Interviewer: The target is a response regulator receiver protein from Hymenobacter: MELLLIEDNEHKSLRIQEFLNNALKNTKVTTASSVQAGLQKIRASAPDLILLDMSLPAFTYTNNDNGFQHSSYAGKDILEYLDSFEINIPVIVITAFTTFGEQKNALTLEELDSVFVKDYPEYYIGSVWYSSLEDGWKSKLLTLINSTQRENN

The starting design is a 65-residue minibinder: SMSEAERLRRMVAKAEEMVEELKAMPKVSEETKRRLSEQLERLKAGEGEVIESLFIAILPAKRAA

Predicted starting complex, target first:
């Protein structure tokens, strides 16, 4: 099984990779640190599963942009790409954020889940809240990953 | 079992359809239409790696519509 982890925070990325390497067998984890890099890997190698952070920069090398392109909802572009090009890859969101979008249009994680279930039912599996201060995300993440692997029951 | 080249060609055709749809919308600025057209031409000229950045540029206009 090939997993694509789309995450720009190095500490979170390495902590998730360490967990996956210990908890899953016969699994290759590849990474991308931006929306564009994630989409390029999806097109090039079509992973079996996507682990997706919502807060991402649009591009990996954006020194000229001064970092303002980083938003808490940029990860939605991955789901929209899969839907637009009909690329059937399951997506699990794993995020440290509980509020998504800007100002009066902001969503809670529960609202985000409801929107993605409605708008991307063929791709979106579920969401996991991540914190660097505890390990509760590990069992929730593994449960969702296993749900994509045992649907043959 | 579509080849990589054939898959890219289908994706380019889909991207062109999306750009043409946006160009027909009154809410999309002329600057945005020109920028999308430039990226589409680069993609059609063989710069296949442009497709992801073109798609990212399409998304804000598609949402506003």
């Amino acid at each position: 099984m090939e997993l694509l982890l789309i995450e720009d925070n190095e500490h979170k990325s390495l902590r998730i990779q360490e967990f996956l390497n210990n908890a899953l067998k016969n699994t290759k984890v590849t990474t991308a640190s931006s929306v564009q890099a994630g989409l390029q890997k999806i097109r090039a190698s079509a992973p079996d599963l996507i682990l997706l952070d919502m807060s991402l920069p649009a591009f990996t090398y954006t020194n000229n942009d001064n970092g303002f392109q980083h938003s808490s909802y940029a990860g939605k572009d991955i789901l929209e790409y899969l839907d637009s090009f009909e690329i059937n890859i399951p997506v699990i969101v794993i995020t440290a954020f509980t509020t998504f979008g800007e100002q009066k249009n902001a969503l809670t994680l529960e609202e985000l889940d409801s929107v993605f279930v409605k708008d991307y039912p063929e791709y979106y599996i579920g969401s996991v809240w991540y914190s660097s201060l505890e390990d509760g995300w590990k069992s929730k993440l593994l449960t969702l990953i296993n749900s994509t692997q045992r649907e043959n029951n | 079992s579509m080849s990589e080249a054939e898959r890219l060609r289908r994706m380019v055709a889909k991207a062109e359809e999306m750009v043409e749809e946006l160009k027909a919308m009154p809410k999309v600025s002329e600057e945005t239409k020109r920028r999308l057209s430039e990226q589409l031409e680069r993609l059609k000229a063989g710069e296949g790696e442009v497709i992801e950045s073109l798609f990212i540029a399409i998304l804000p206009a598609k949402r506003a519509a």

How does it sit?

Designer: All structures and binding effects here come from computation, not measurement. The binder's third helix lies across a mostly helical patch. Binder F55 rests on target E80, Y81, S84 and F85, and I56 on target V35, Q36 and L39. Binder E52, K62 and R63 form salt bridges with target R43, E80 and D77, respectively. From the first helix, M11 and K14 reach target F85.

Interviewer: Edited residues are always the binder's. What comes of G48->P, where a third-helix glycine grazes target R43?

Designer: It is predicted to be neutral, so the start remains the working design. Proline stiffens the backbone but meets R43 just as lightly.

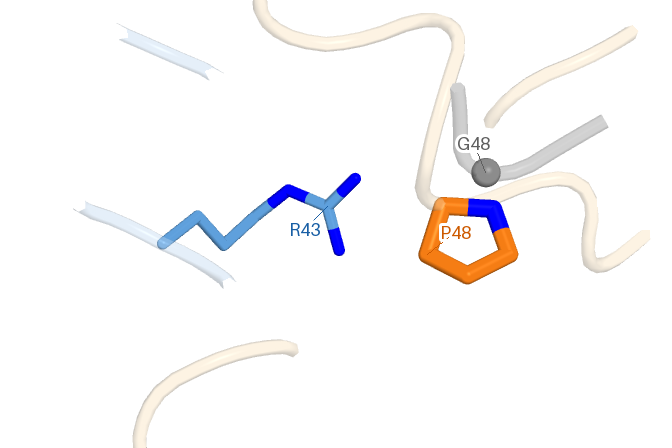
G48->P beside target R43, with the old side chain gray, the new one orange and target residues blue. Here and below, any dashes link polar atoms that lie close in one sampled model; the description keeps to bonds found in a majority of the models.

Interviewer: And S53->D, replacing a third-helix serine that lies against target F59?

Designer: The ranking hardly moves, and serine stays. Aspartate trades that packing for a hydrogen bond to target Q36, perhaps an even exchange.

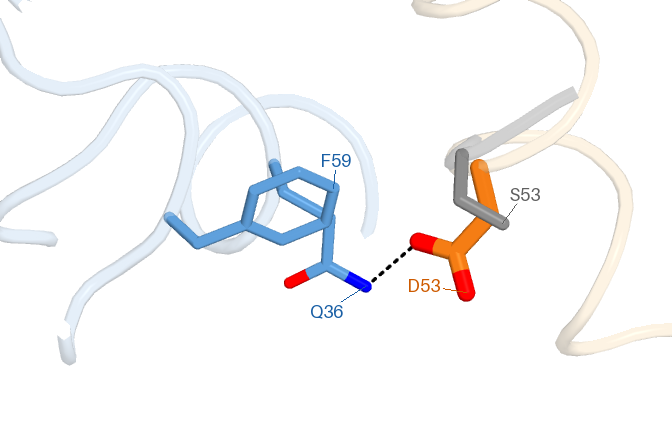
S53->D with target Q36 and F59.

Interviewer: On the same helix, I51 leans on target R43. What about I51->L?

Designer: That is predicted to strengthen binding, and it enters the working design. Leucine still packs against R43, while binder G48 gains a backbone hydrogen bond to it and binder R63 moves clear of the like-charged target K76. Leucine branches farther from the backbone, which may let the helix settle better.

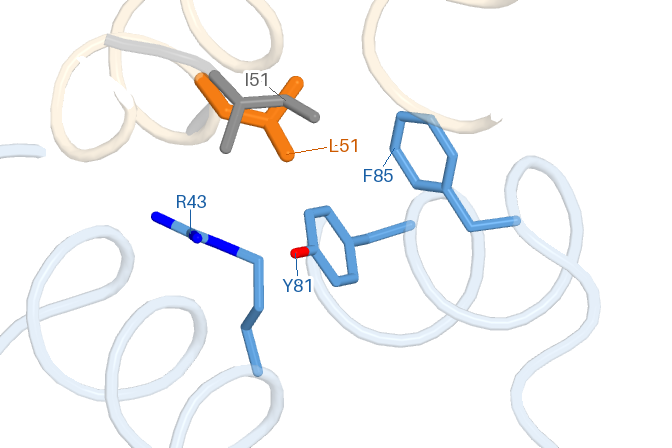
I51->L with target R43, Y81 and F85.

Interviewer: Next come L8->E, S53->I and A57->M together. First-helix L8 brushes target R43, S53 now skims target Q36 and F59, and A57 has no lasting contact.

Designer: The set ranks worse and is dropped. E8 forms a salt bridge with R43, I53 grazes Q36, and M57 finds no partner. A new salt bridge evidently guarantees nothing, though no single edit can be blamed.

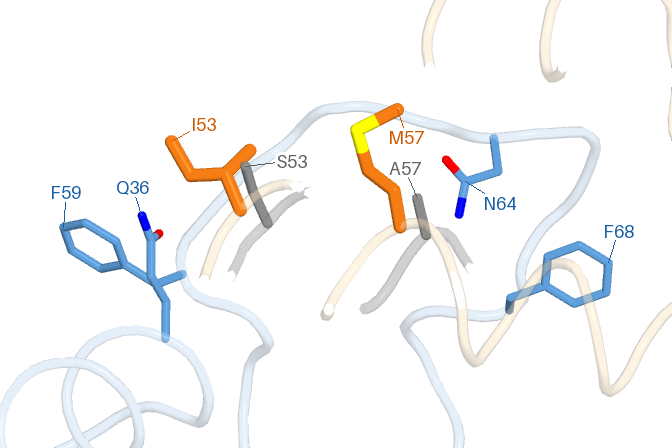
S53->I and A57->M with target Q36, F59, N64 and F68.

Interviewer: What about G48->P again, now that the glycine's backbone hydrogen-bonds to target R43?

Designer: This time the calculation favors it, and it is kept. The hydrogen bond survives, although binder L51 loosens from R43 and R63 nears target K76 again. Proline often suits the beginning of a helix and may steady a bond that was absent in the earlier round.

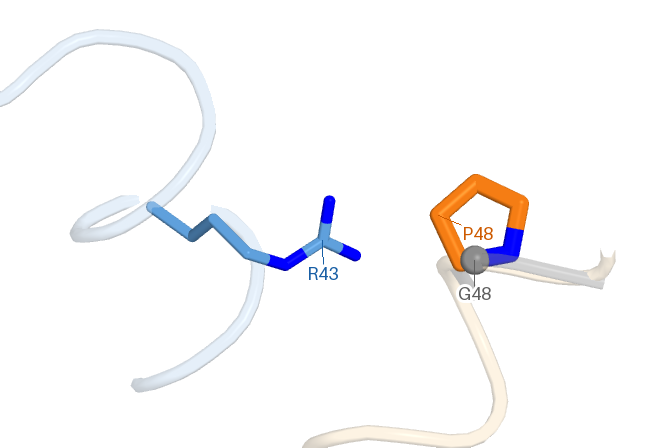
G48->P with target R43.

Interviewer: I56 sits against target V35, Q36 and L39. How does I56->L fare?

Designer: It is predicted to be beneficial and carries forward. Leucine holds those contacts and also reaches target F59 and D77. Its shape probably fills this partly hydrophobic patch more completely.

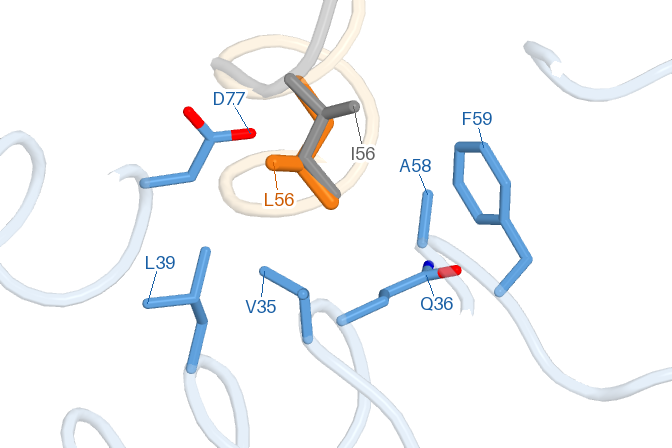
I56->L with target V35, Q36, L39, A58, F59 and D77.

Interviewer: Farther along the third helix, P60 only brushes target F68. What does P60->I do?

Designer: It ranks better and joins the working design. Isoleucine makes no steady target contact, so the benefit may be internal: proline lacks the backbone NH needed for helical hydrogen bonding, and replacing it could regularize the helix.

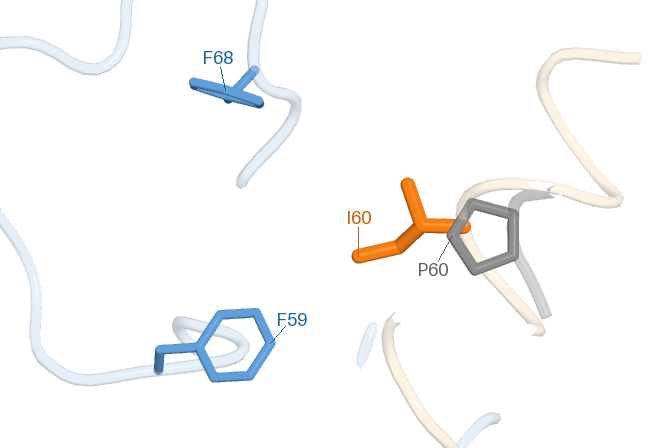
P60->I with target F59 and F68.

Interviewer: Consider M11->F, E52->W and F55->Y. M11 packs against target R43, Y81 and F85, and F55 against E80, Y81, S84 and F85. E52 touches target L39 and Q40, salt-bridges R43 and hydrogen-bonds to Y81.

Designer: Together they are predicted to weaken binding greatly and are discarded. The binder has no reliable placement, so new contacts cannot be read. Added bulk or the lost carboxylate could be responsible.

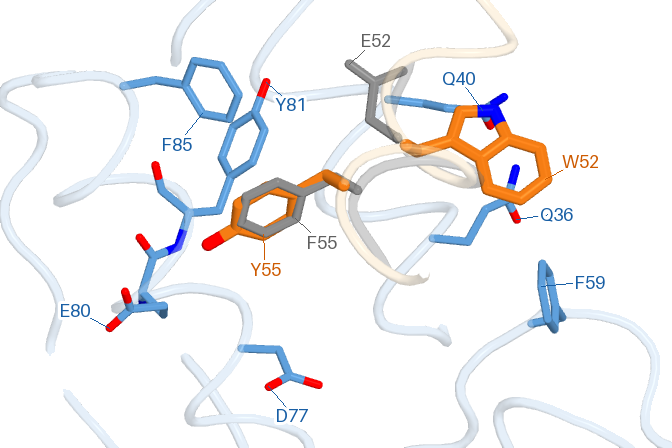
F55->Y and E52->W with target Q36, Q40, F59, D77, E80, Y81 and F85.

Interviewer: What about Q39->K, S53->I and I60->A? Binder Q39, in the second helix, and I60 have no steady target contacts, while S53 skims target Q36 and F59.

Designer: The combination is favored, and all three stay. The contacts do not explain it: K39 and A60 remain unengaged, and I53 touches the same residues lightly. Alanine's preference for helices might contribute, but nothing isolates it.

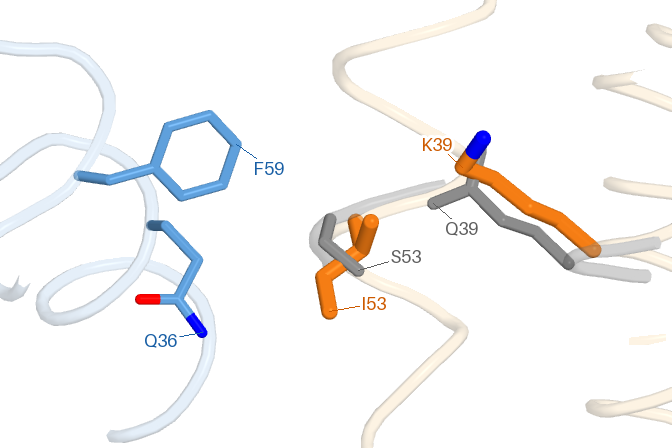
S53->I and Q39->K with target Q36 and F59.

Interviewer: L51 now lightly touches target R43, Y81 and F85. What happens with L51->V?

Designer: It ranks worse, so leucine stays. Valine grazes the same residues, but binder E49 loses a backbone hydrogen bond to target Q40. Like the original isoleucine, valine branches next to the backbone, which may seat this helix less well.

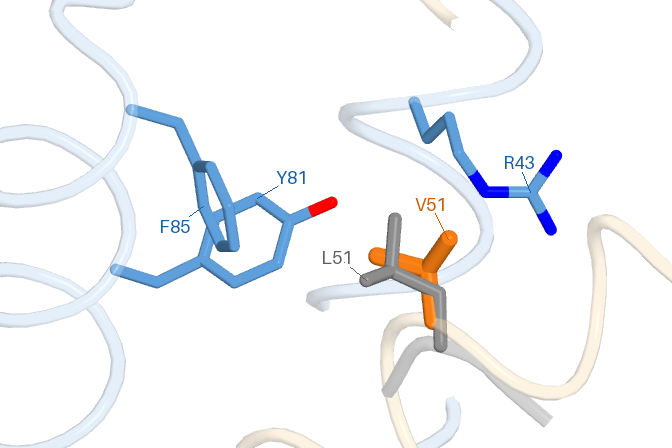
L51->V with target R43, Y81 and F85.

Interviewer: Take E52->H, F55->Y and L59->T. E52 has its polar links to target R43 and Y81, F55 lies on target E80, Y81, S84 and F85, and L59 on D77 and E80.

Designer: The calculation strongly disfavors the set, which is dropped. Again no dependable bound arrangement emerges. Both such rounds remove E52 and add a hydroxyl to F55, which casts suspicion on those edits without separating them.

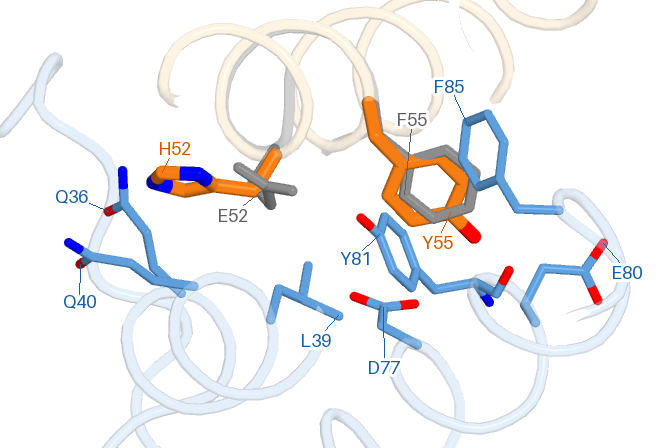
F55->Y and E52->H with target Q36, L39, Q40, D77, E80, Y81 and F85.

Interviewer: In the first helix, M18 just reaches target S84. And M18->Q?

Designer: It is predicted to be deleterious, and methionine remains. Glutamine loses that touch, though binder K14 gains a hydrogen bond to the S84 backbone. Methionine may supply hydrophobic support within the binder that a polar amide cannot.

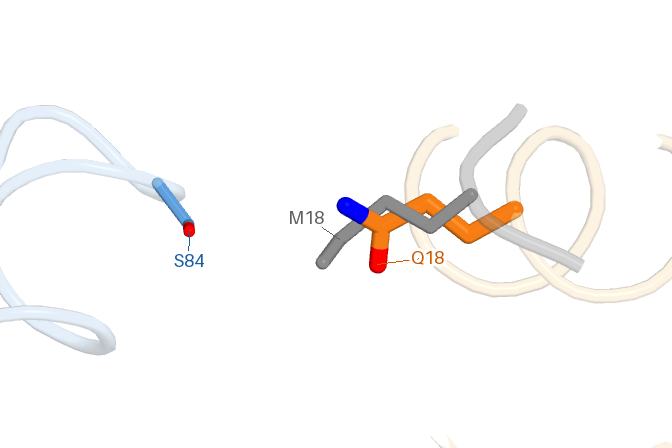
M18->Q with target S84.

Interviewer: How about L51->Y, at the leucine skimming target R43, Y81 and F85?

Designer: That ranks far worse and is rejected. Tyrosine packs more firmly on those residues, but binder E52 loses its packing and hydrogen bond with Y81, and E49 its bond to target Q40. The ring probably crowds out more valuable interactions.

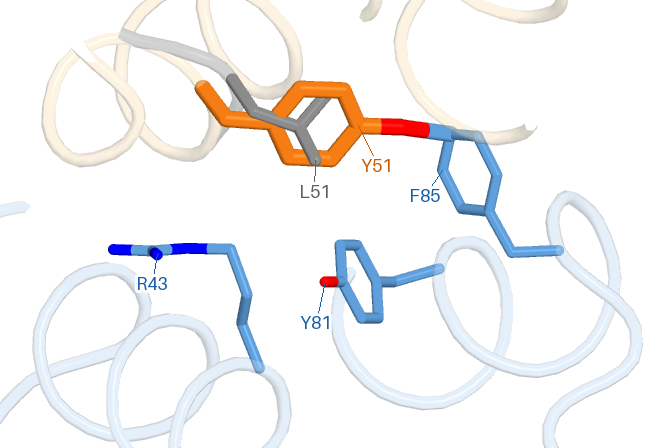
L51->Y with target R43, Y81 and F85.

Interviewer: L8 has only its glancing contact with target R43. What does L8->N bring?

Designer: Binding is predicted to weaken, so L8 stays. Asparagine has no steady target contact, and the bond from binder E49 to target Q40 disappears. Leucine may help hold the binder's helices in position.

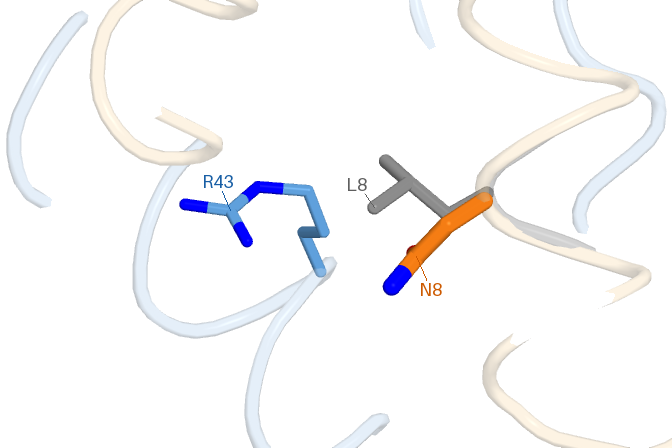
L8->N with target R43.

Interviewer: Now L8->E, E49->S and L59->R. L8 brushes target R43, E49's backbone bonds to target Q40, and L59 rests on target D77 and E80.

Designer: The trio is disfavored and left out. R59 keeps the packing and salt-bridges D77, but approaches positively charged target K76. E8 touches nothing steadily, and S49 merely grazes Q40 and R43. Binder L51 gains packing on target F85, F55 shifts from target S84 toward L39, and M11 leaves target Y81. Repulsion and rearrangement may outweigh the bridge, but the causes are entangled.

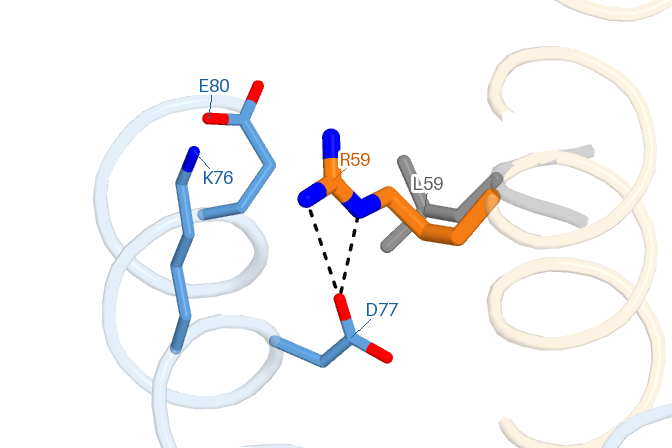
L59->R with target K76, D77 and E80.

Interviewer: What of L59->H alone, at that leucine against target D77 and E80?

Designer: It ranks worse, and the working design stands. Histidine keeps E80 but loses D77. Binder F55 slips off target S84, although I53 presses closer to target Q36. Leucine probably fits the nonpolar stems of these acidic side chains better than a polar ring does.

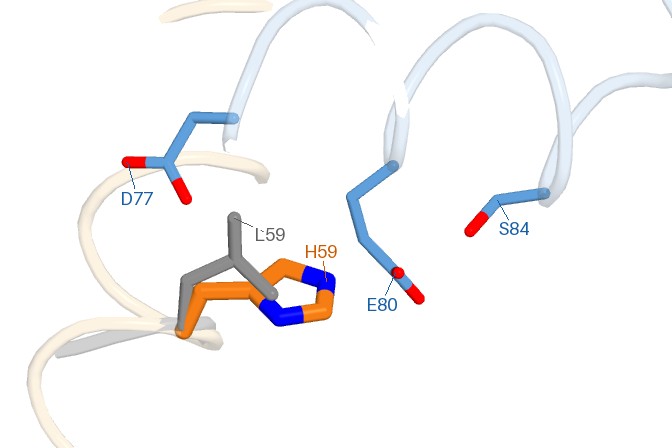
L59->H with target D77, E80 and S84.

Interviewer: Then L8->A, K14->A and R63->Y? L8 grazes target R43, K14 lies on target F85, and R63 salt-bridges target D77.

Designer: A large loss in binding is predicted, and none is kept. A8 loses contact, A14 still meets F85, and Y63 exchanges the bridge for packing on target H70. Binder M18 gains F85, but E49 loses its bond to target Q40 and E52 its packing on Y81. The missing bridge and reduced first-helix bulk are both plausible causes.

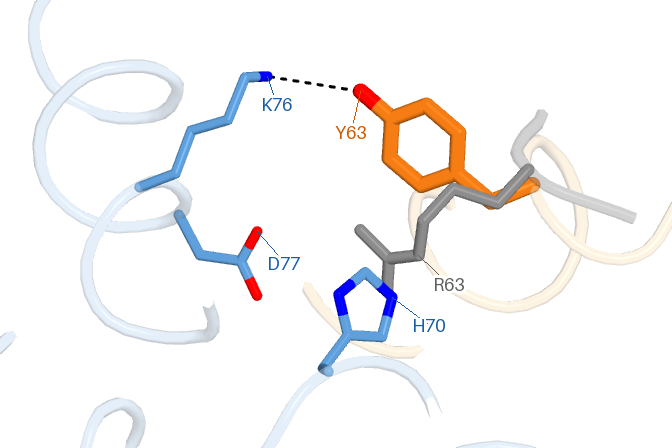
R63->Y with target H70, K76 and D77.

Interviewer: M11 spans target R43, Y81 and F85. What about M11->L?

Designer: The calculation disfavors it, so methionine stays. Leucine keeps R43 and F85 but misses Y81. Binder E52 also loses Y81, E49 loses its bond to target Q40, and R63 nears target K76. Methionine's longer, flexible chain probably fits where a branched one disturbs its neighbors.

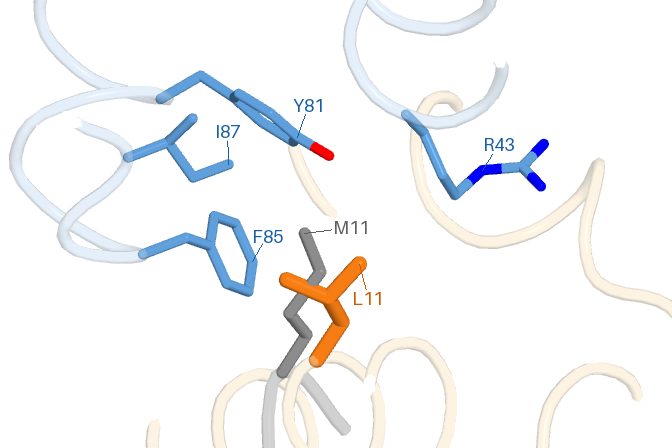
M11->L with target R43, Y81, F85 and I87.

Interviewer: Which design comes out best overall?

Designer: The one carrying Q39->K, G48->P, I51->L, S53->I, I56->L and P60->A. It ranks far better than the start, with a confidently predicted interface. Its sequence is: SMSEAERLRRMVAKAEEMVEELKAMPKVSEETKRRLSEKLERLKAGEPEVLEILFLAILAAKRAA

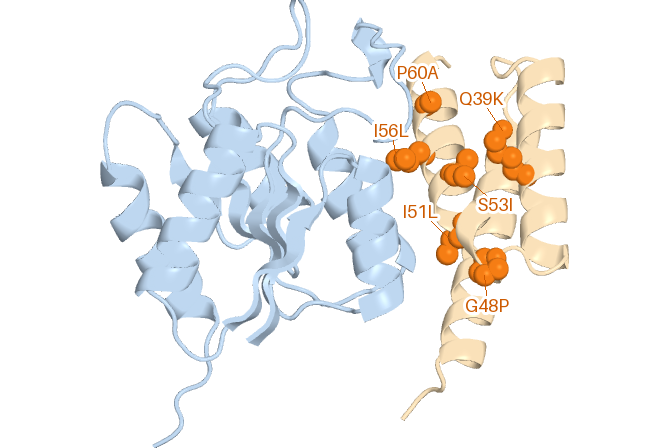
The whole final complex, with the target pale blue, the binder pale orange and side chains that differ from the start as orange spheres.

Interviewer: What does this target want from a binder?

Designer: The predictions favor hydrophobic side chains of the right shape: flexible M11 against target Y81 and F85, L56 in the patch around target V35, L39 and F59, and L59 across target D77 and E80. Binder L51 does better than isoleucine, valine or tyrosine.

The best design also retains aromatic F55 on target Y81 and F85, acidic E52 linking target R43 and Y81, and basic R63 paired with target D77, though none of these is tested alone. The backbones of binder P48 and E49 hydrogen-bond to target R43 and Q40. Proline is favored at binder position 48 once L51 is present, but not at 60.

The predictions argue against polar replacements for binder L8, M18 or L59, against replacing E52 and F55 together, and against extra bulk or new salt bridges that come at the cost of existing contacts with target Q40 and Y81.